# An antibody Fv against the conjugal transfer protein TraR

The starting design is an antibody Fv modelled against TraR, a conjugal transfer protein from Gammaproteobacteria. Its heavy chain meets a target helix, with heavy F54 lying across Q68, E71, G72 and L75, and heavy R98 forms a salt bridge with target E81. Both chains surround the target loop from F86 to E90, and light N30 hydrogen-bonds to target N108.

All structures here are computed, and each effect reflects how a prediction rates the interface, not a measurement.

Target: MNEQLKQQLHLQLQQMLESLLAQIAAQTSDVQVVELDQSRLGRLSRIDALQGQQMELETARRKQHQLQVIEGALLRINSDEYGSCFVCGEDIDLNRLMFDPTVTRCINCS

Starting design: VH: QVQLVQSGAEVKKPGSSVKVSCKASGYNIEVSPIHWVRQAPGQGLEWMGWIDPFSGTTQYNEKFKGRVTITADKSTSTAYMELSSLRSEDTAVYYCARIYRGLLYWGQGTTVTVSS VL: DIQMTQSPSSLSASVGDRVTITCKASQNINNLLAWYQQKPGKAPKSLISSASTLRSGVPSRFSGSGSGTDFTLTISSLQPEDFATYFCQQLVSDPLTFGQGTKVEIK

Computed backbone of the complex, before any changes:
Amino acid sequence: MNEQLKQQLHLQLQQMLESLLAQIAAQTSDVQVVELDQSRLGRLSRIDALQGQQMELETARRKQHQLQVIEGALLRINSDEYGSCFVCGEDIDLNRLMFDPTVTRCINCS
Amino acid sequence: QVQLVQSGAEVKKPGSSVKVSCKASGYNIEVSPIHWVRQAPGQGLEWMGWIDPFSGTTQYNEKFKGRVTITADKSTSTAYMELSSLRSEDTAVYYCARIYRGLLYWGQGTTVTVSS
Amino acid sequence: DIQMTQSPSSLSASVGDRVTITCKASQNINNLLAWYQQKPGKAPKSLISSASTLRSGVPSRFSGSGSGTDFTLTISSLQPEDFATYFCQQLVSDPLTFGQGTKVEIK
């Protein structure tokens, strides 16, 4: 992988990380607002509030997984270990990496 | 220099468990998966599974799923394979291996003997 | 599961002989095949990746060829240190299966 392409993918990963961290920060503020609203409403719709909490917990799990995947890709690119398939160890096609720089499997091992 | 150094030989009774360690040195264990492969005496090689030490994500050969647990401790640069409900058929040399650029780089092996 | 079948299971050869070992996959594995050498009491040693790519430090008398389902390991002039068991492995899908091995013995 040439150095210019590696730098481009590194920048893309950093931008993905920054965007995800901003989403996590916004989600934390929304949770606080929802709790205040439940206090004012006198618990008239507790079932809806509980269902909303389940969806927020699932969204948080997905974002934590996405964060882990981005951080793993950043670790590998900083360690000169980026772009190898986790299953077969061969180079992952550049078009796959350009589309999603967090992939860890080549098309043949997906 | 990249090395995988495994724990010593073990003798176990049927029904017990064994946990083999695999210490990585010379690289960051978190950058690539660790594979586990075994070889019974006079037999071929059998892939057991792998772990990504960064995320803890595992994949198991379905033959062993339910009896094998692969873990990693990134603070000690060590991967582990635990095989439970041991039988005499589990007597084998157990290898850890790192995959890199299409090849497995092997540890020295750990002999596990299961006998009454 | 992808089954890997090696032939022959064993062979006898003399120093200087050309040795050919074949490996057949039960389905297309492209070129995602590795070859290993194993001596008694030792861990396998990696020889070839991607069907034909020689690992650094492996003698040039070793070569690999093939794609799809049919693969060959060749030792152009057998040396005393080459008496060992050789394994192929597919690296396309779980479980990452091995061939049963080919034992190369001195004649």
């Amino acid at each position: 992988m040439n150095e210019q392409l590696k730098q481009q993918l590194h920048l893309q990963l950093q931008q993905m990380l920054e965007s995800l961290l901003a989403q996590i920060a916004a989600q934390t503020s929304d949770v606080q607002v929802v709790e205040l609203d439940q206090s004012r409403l006198g618990r008239l719709s507790r079932i809806d509030a509980l269902q909303g909490q389940q969806m927020e917990l699932e969204t948080a799990r997905r974002k934590q997984h996405q964060l882990q995947v981005i951080e793993g890709a950043l670790l590998r690119i900083n360690s000169d270990e980026y772009g190898s398939c986790f299953v077969c160890g061969e180079d992952i096609d550049l078009n796959r990496l350009m589309f999603d720089p967090t992939v860890t499997r080549c098309i043949n091992c997906s | 220099q990249v090395q995988l150094v495994q724990s010593g030989a073990e003798v176990k009774k049927p029904g017990s468990s064994v946990k083999v360690s695999c210490k990585a040195s010379g690289y960051n264990i978190e950058v690539s998966p660790i594979h586990w492969v075994r070889q019974a005496p006079g037999q071929g090689l059998e892939w057991m599974g792998w772990i990504d030490p960064f995320s803890g994500t595992t994949q198991y050969n379905e033959k062993f799923k339910g009896r094998v647990t692969i873990t990693a401790d990134k603070s000690t640069s060590t991967a582990y394979m635990e095989l439970s409900s041991l039988r005499s058929e589990d007597t084998a040399v157990y290898y850890c291996a790192r995959i890199y650029r299409g090849l497995l780089y092997w540890g020295q092996g750990t002999t596990v003997t299961v006998s009454s | 599961d992808i089954q890997m079948t090696q032939s022959p299971s064993s062979l006898s050869a003399s120093v200087g002989d050309r040795v050919t070992i074949t490996c057949k996959a039960s389905q297309n594995i492209n070129n995602l095949l590795a070859w290993y050498q194993q001596k008694p009491g030792k861990a396998p040693k990696s020889l070839i990746s991607s069907a034909s790519t020689l690992r650094s430090g492996v003698p040039s008398r070793f070569s690999g060829s093939g794609s799809g389902t049919d693969f060959t390991l060749t030792i152009s002039s057998l040396q005393p240190e080459d008496f060992a068991t050789y394994f192929c492995q597919q690296l396309v899908s779980d479980p990452l299966t091995f061939g049963q091995g080919t034992k190369v013995e001195i004649k």

Numbering is sequential along each chain. Heavy and light denote the antibody's residues, and each variant is compared with the baseline, the best design up to that point.

## Heavy V31K/Q59W and light L96W

This variant is predicted to be harmful. Heavy K31 keeps the valine's contacts with target L75 and E81 but forms no salt bridge. Light W96 gains contact with target V87 and C88, including a hydrogen bond to the V87 backbone. Against that, heavy W59 loses a marginal contact with target R105, and heavy E30 leaves target L75. New contacts need not add up to a better interface.

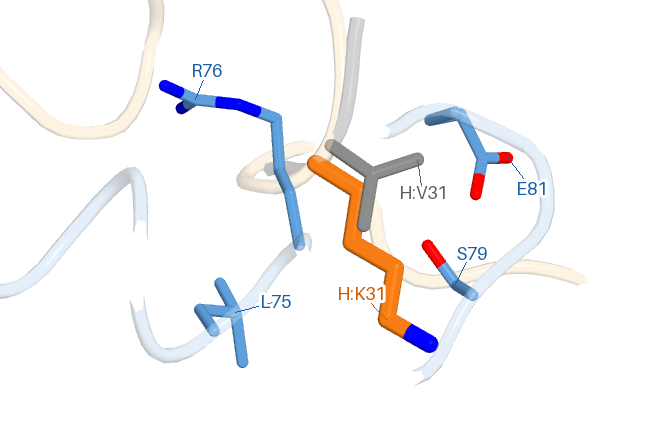
Heavy V31K beside target L75, R76, S79 and E81, with the old side chain gray, the new one orange and target residues blue. These views use one predicted model apiece and draw its polar contacts as dashes; the text counts only contacts that most of the models share.

## Heavy D52G and light S49T/S50K

The prediction for this combination is very harmful, and the complex cannot be placed reliably. Heavy D52 rests against target F86 in the baseline, and glycine removes that side chain. Light S50 hydrogen-bonds to target E90, which light S49 grazes. Lysine complements E90 in charge but may be too long here.

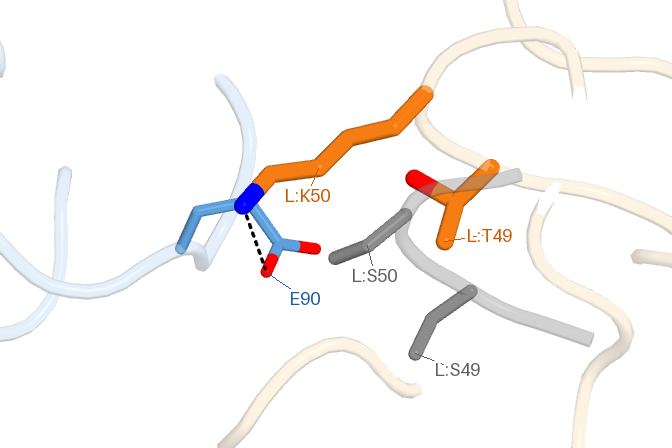
Light S49T and S50K near target E90.

## Heavy I99Q

This single replacement is predicted to be very harmful, leaving the docking uncertain. In the baseline, the CDR-H3 isoleucine lies against target C88 and G89. Glutamine is polar and flexible, so the result suggests that this spot needs a firm, nonpolar side chain.

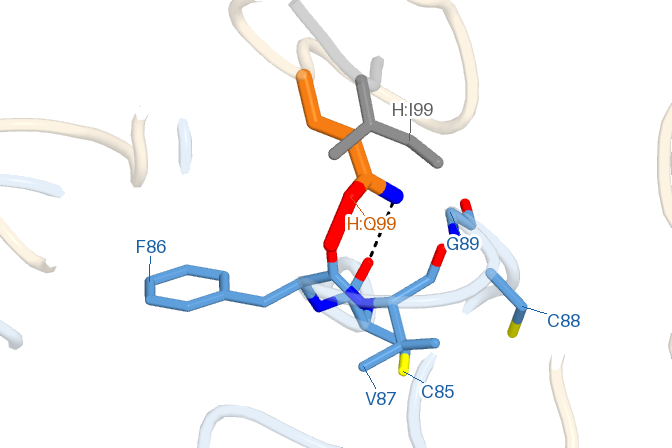
Heavy I99Q with target C85, F86, V87, C88 and G89.

## Heavy Y100R

Arginine here is predicted to be helpful. The CDR-H3 tyrosine leans on target E81; arginine keeps that contact and adds a salt bridge. The benefit probably comes from offering the carboxylate another positive partner alongside heavy R98. This variant becomes the baseline.

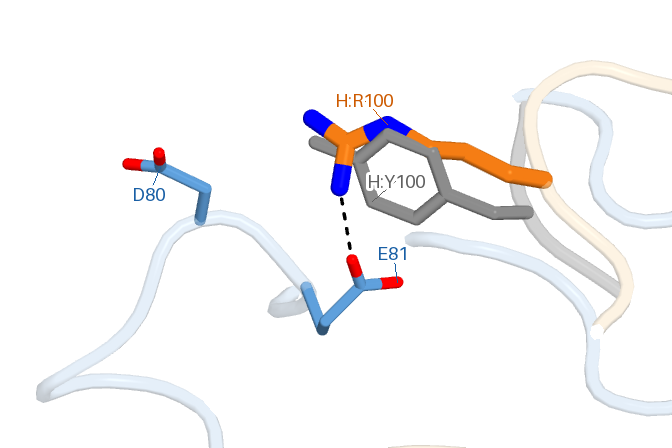
Heavy Y100R near target D80 and E81.

## Heavy P33G and light S49D/L91P

Together these replacements are predicted to be very harmful, and no dependable arrangement emerges. Heavy P33 ordinarily meets target F86, and light L91 covers target C88. Glycine and proline alter both those surfaces and the backbone's freedom, while light D49 would put a negative charge near target E90. Any of these could contribute.

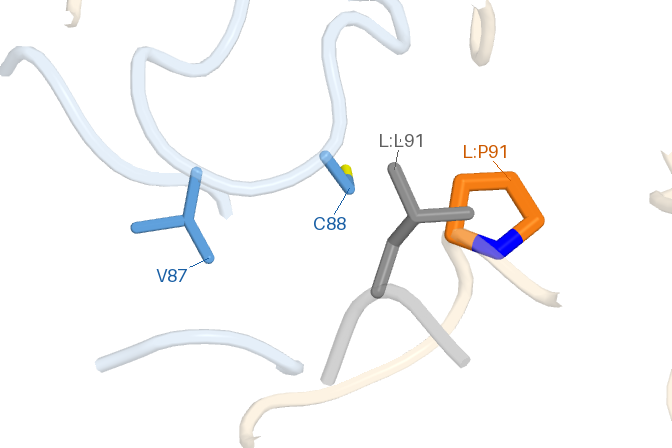
Light L91P beside target V87 and C88.

## Heavy R98Y and light L91H/V92I

A very harmful effect is predicted for this variant. Tyrosine at heavy 98 gives up the salt bridge with target E81 and finds no lasting partner, and heavy G102 loses its backbone hydrogen bond to target G89. Light H91 still meets target C88, and light I92, like the valine, only brushes target N108 and C109. The lost bonds are the likeliest explanation.

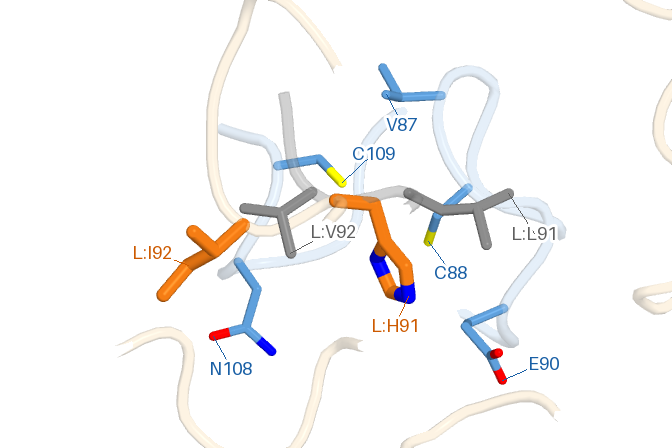
Light L91H and V92I with target V87, C88, E90, N108 and C109.

## Heavy V31T/F54Y and light L96V

Although conservative, this set is predicted to be very harmful, and it yields no trustworthy complex. Threonine adds a hydroxyl where heavy V31 meets target L75 and E81, and tyrosine adds one to the ring lying on the target helix. Burying either without a partner could be costly. The shortened light 96 has only a faint contact with target V87 to lose.

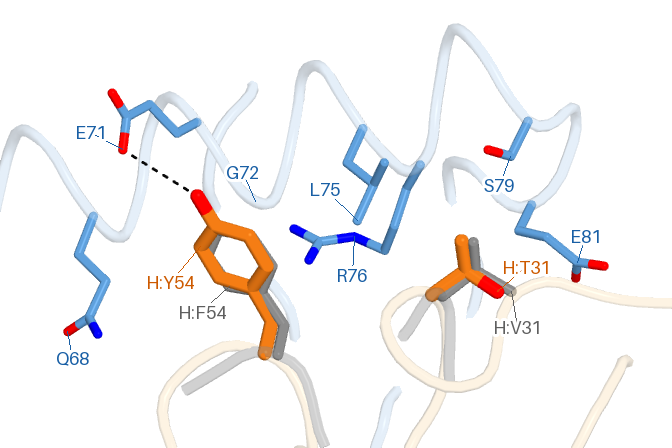
Heavy V31T and F54Y with target Q68, E71, G72, L75, R76, S79 and E81.

## Heavy P33Y/D52I/F54Y

These replacements are predicted to be very harmful, with the Fv's position unresolved. Heavy P33 and D52 both border target F86 in the baseline, and bulkier residues may crowd that ring. Tyrosine again replaces heavy F54 on the helix, but its own effect cannot be separated from the others.

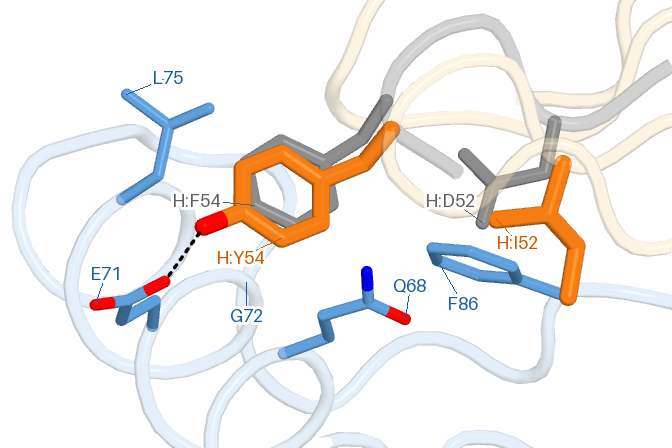
Heavy D52I and F54Y with target Q68, E71, G72, L75 and F86.

## Heavy N28Y/E30I/V31W

This CDR-H1 variant is predicted to be very harmful and has no well-defined fit. All the original residues lie by target L75, heavy N28 only marginally, and heavy V31 also meets target E81. Hydrophobic side chains suit a leucine in principle, but these may be too bulky or may distort the loop.

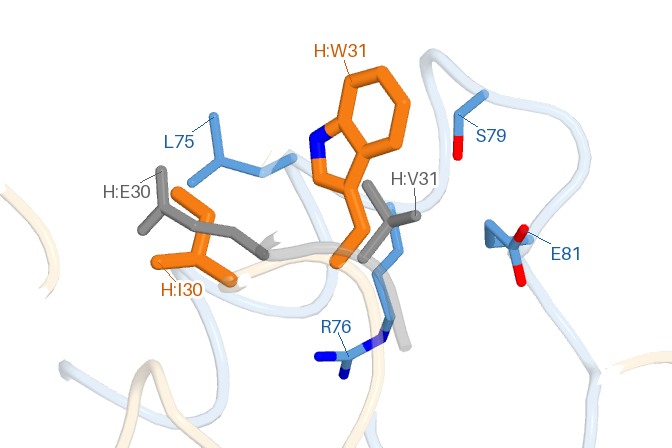
Heavy E30I and V31W near target L75, R76, S79 and E81.

## Heavy H35D/F54N and light S50N

The combined change is predicted to be very harmful, and the model cannot settle on a binding mode. Asparagine at heavy 54 removes the broad aromatic face covering the helix around target G72, a plausible cause. Heavy D35 also brings charge to a position that skims target F86, and light N50 alters the hydrogen-bonding partner of target E90.

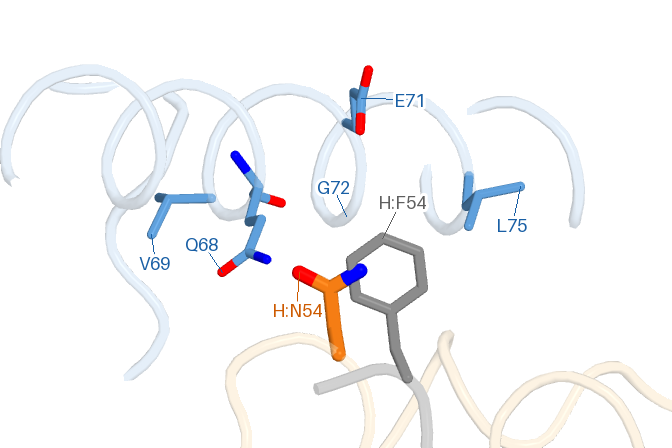
Heavy F54N with target Q68, V69, E71, G72 and L75.

## Heavy R101S/G102S and light S50N

This variant is predicted to be harmful. Heavy S101 keeps the backbone hydrogen bond to target G89, and light N50 keeps the bond to target E90. In the baseline, heavy G102 pairs with the backbones of target C88 and G89; serine retains C88 and reaches E90, but gives up G89. That exchange may be unfavorable.

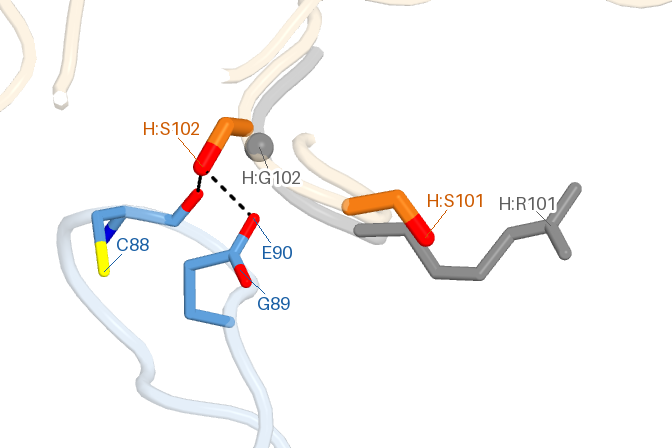
Heavy R101S and G102S beside target C88, G89 and E90.

## Heavy R100N/G102P and light L91I

These changes are also predicted to be harmful. Heavy N100 reduces the salt bridge with target E81 to a hydrogen bond. Heavy P102, which has no amide hydrogen, loses the backbone pairing with target C88 and G89, and heavy E30 slips off target L75. The losses apparently outweigh new contacts from light I91 to target E90, light L96 to target V87, and heavy H35 to the backbone of target F86.

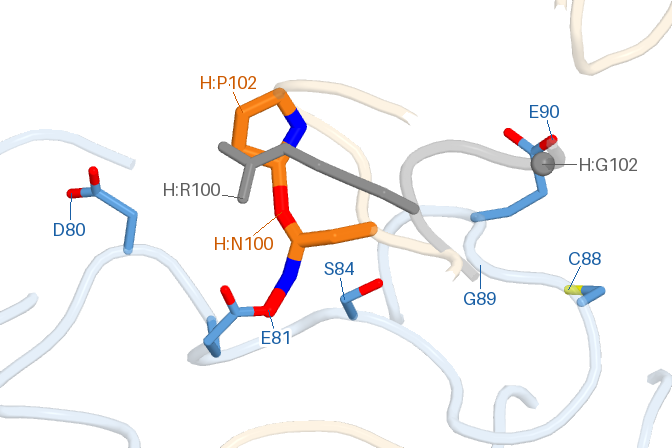
Heavy R100N and G102P with target D80, E81, S84, C88, G89 and E90.

## Heavy G102S

On its own, this replacement is predicted to be harmful. Serine touches and hydrogen-bonds to target E90, but keeps the backbone bond only to target G89, losing C88. Glycine may let CDR-H3 adopt a shape that pairs with both, which the new bond does not seem to repay.

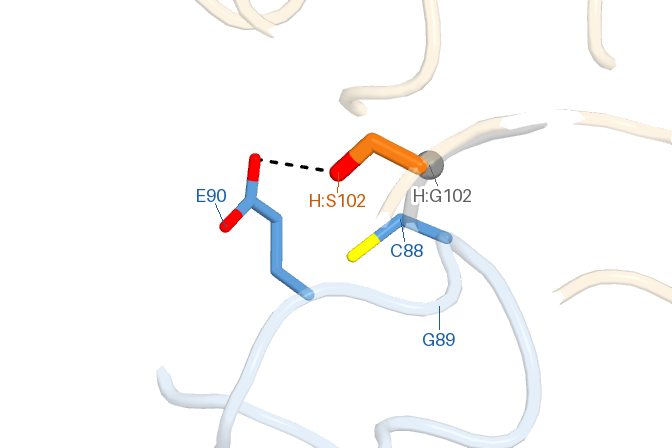
Heavy G102S beside target C88, G89 and E90.

## Heavy E30L/R101K/G102S

This combination is predicted to be harmless, about level with the baseline, and is not carried forward. Heavy L30 stays against target L75, and heavy K101 preserves the backbone bond to target G89. Heavy S102 bonds to target C88 and E90 but not G89. Since serine alone is unfavorable, one or both companions may compensate, though the contacts do not show how.

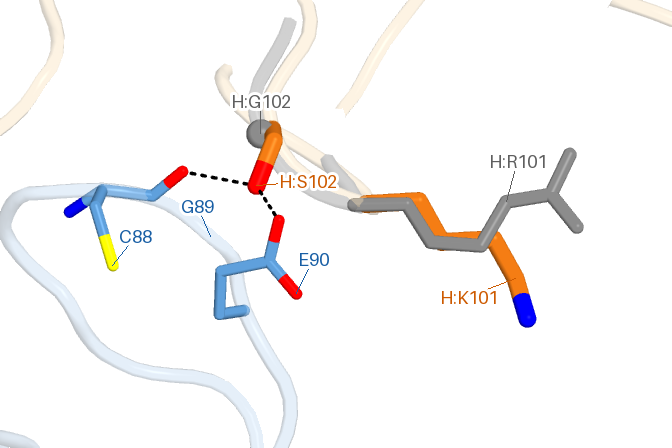
Heavy R101K and G102S beside target C88, G89 and E90.

## Heavy S32R/R101K and light P95R

This variant is predicted to be very helpful. Heavy S32 hardly reaches target E81, whereas arginine lies along it, forms a salt bridge, and hydrogen-bonds to target S84 and the backbone of S84, C85 and F86. Heavy K101 keeps its backbone bond to target G89.

Light 95 has no consistent target contact as either residue, but neighboring light D94 now meets target V87 and forms a salt bridge with target R105. Heavy I99 shifts from target G89 to V87, while heavy W50 and D52 leave target F86. The heavy R32 network is the most visible explanation, although no variant isolates it. All three replacements are kept.

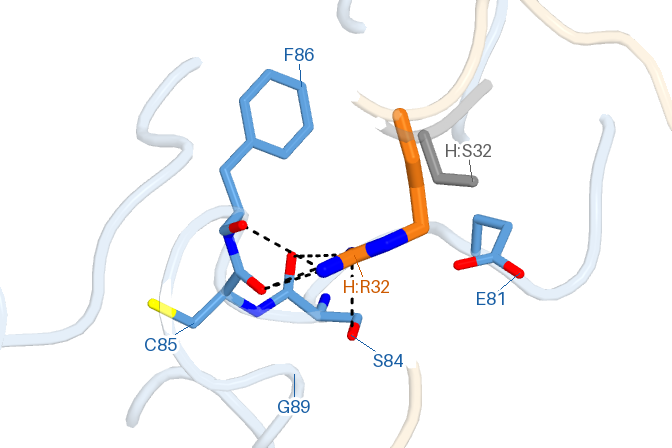
Heavy S32R with target E81, S84, C85, F86 and G89.

## The resulting design

The best design carries heavy S32R/Y100R/R101K and light P95R. Its interface is confidently modelled and is predicted to be far better than the starting one.

Final design: VH: QVQLVQSGAEVKKPGSSVKVSCKASGYNIEVRPIHWVRQAPGQGLEWMGWIDPFSGTTQYNEKFKGRVTITADKSTSTAYMELSSLRSEDTAVYYCARIRKGLLYWGQGTTVTVSS VL: DIQMTQSPSSLSASVGDRVTITCKASQNINNLLAWYQQKPGKAPKSLISSASTLRSGVPSRFSGSGSGTDFTLTISSLQPEDFATYFCQQLVSDRLTFGQGTKVEIK

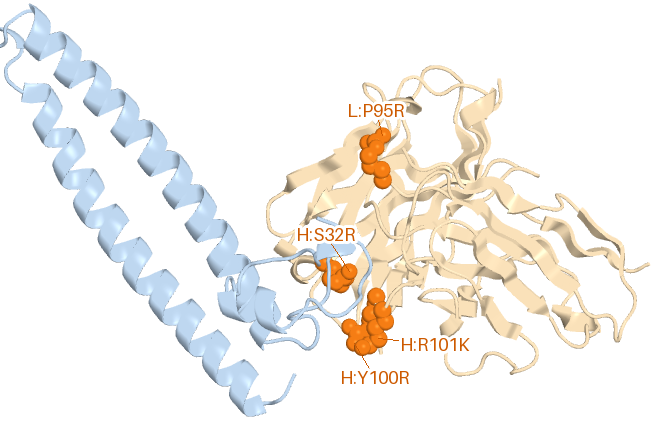
The whole final complex, with the target pale blue, the binder pale orange and side chains that differ from the start as orange spheres.

## What TraR wants from a binder

The predictions favor positive charge around target E81, supplied by arginines at heavy 32, 98 and 100, with heavy R32 also bonding to the loop backbone from target S84 to F86. Placement seems to matter, since lysine at heavy 31 forms no such bridge.

They also favor nonpolar cover on the target's helix and loop: heavy F54 over G72 and L75, heavy V31 by L75, heavy P33 against F86, and heavy I99 and light L91 against C88. Of these, only heavy 99 is tested alone. Heavy 101 and 102 bond through their backbones, with lysine or arginine accepted at 101 and glycine preferred at 102. Light N30, S50 and D94 supply polar partners for target N108, E90 and R105.

The changes to avoid, by these predictions, are glutamine at heavy 99 and trading backbone pairing at heavy 102 for side-chain contacts. With less certainty, because they occur only in combinations, so are removing an arginine from target E81, putting polar groups at heavy 54, and adding bulk beside target L75 or F86.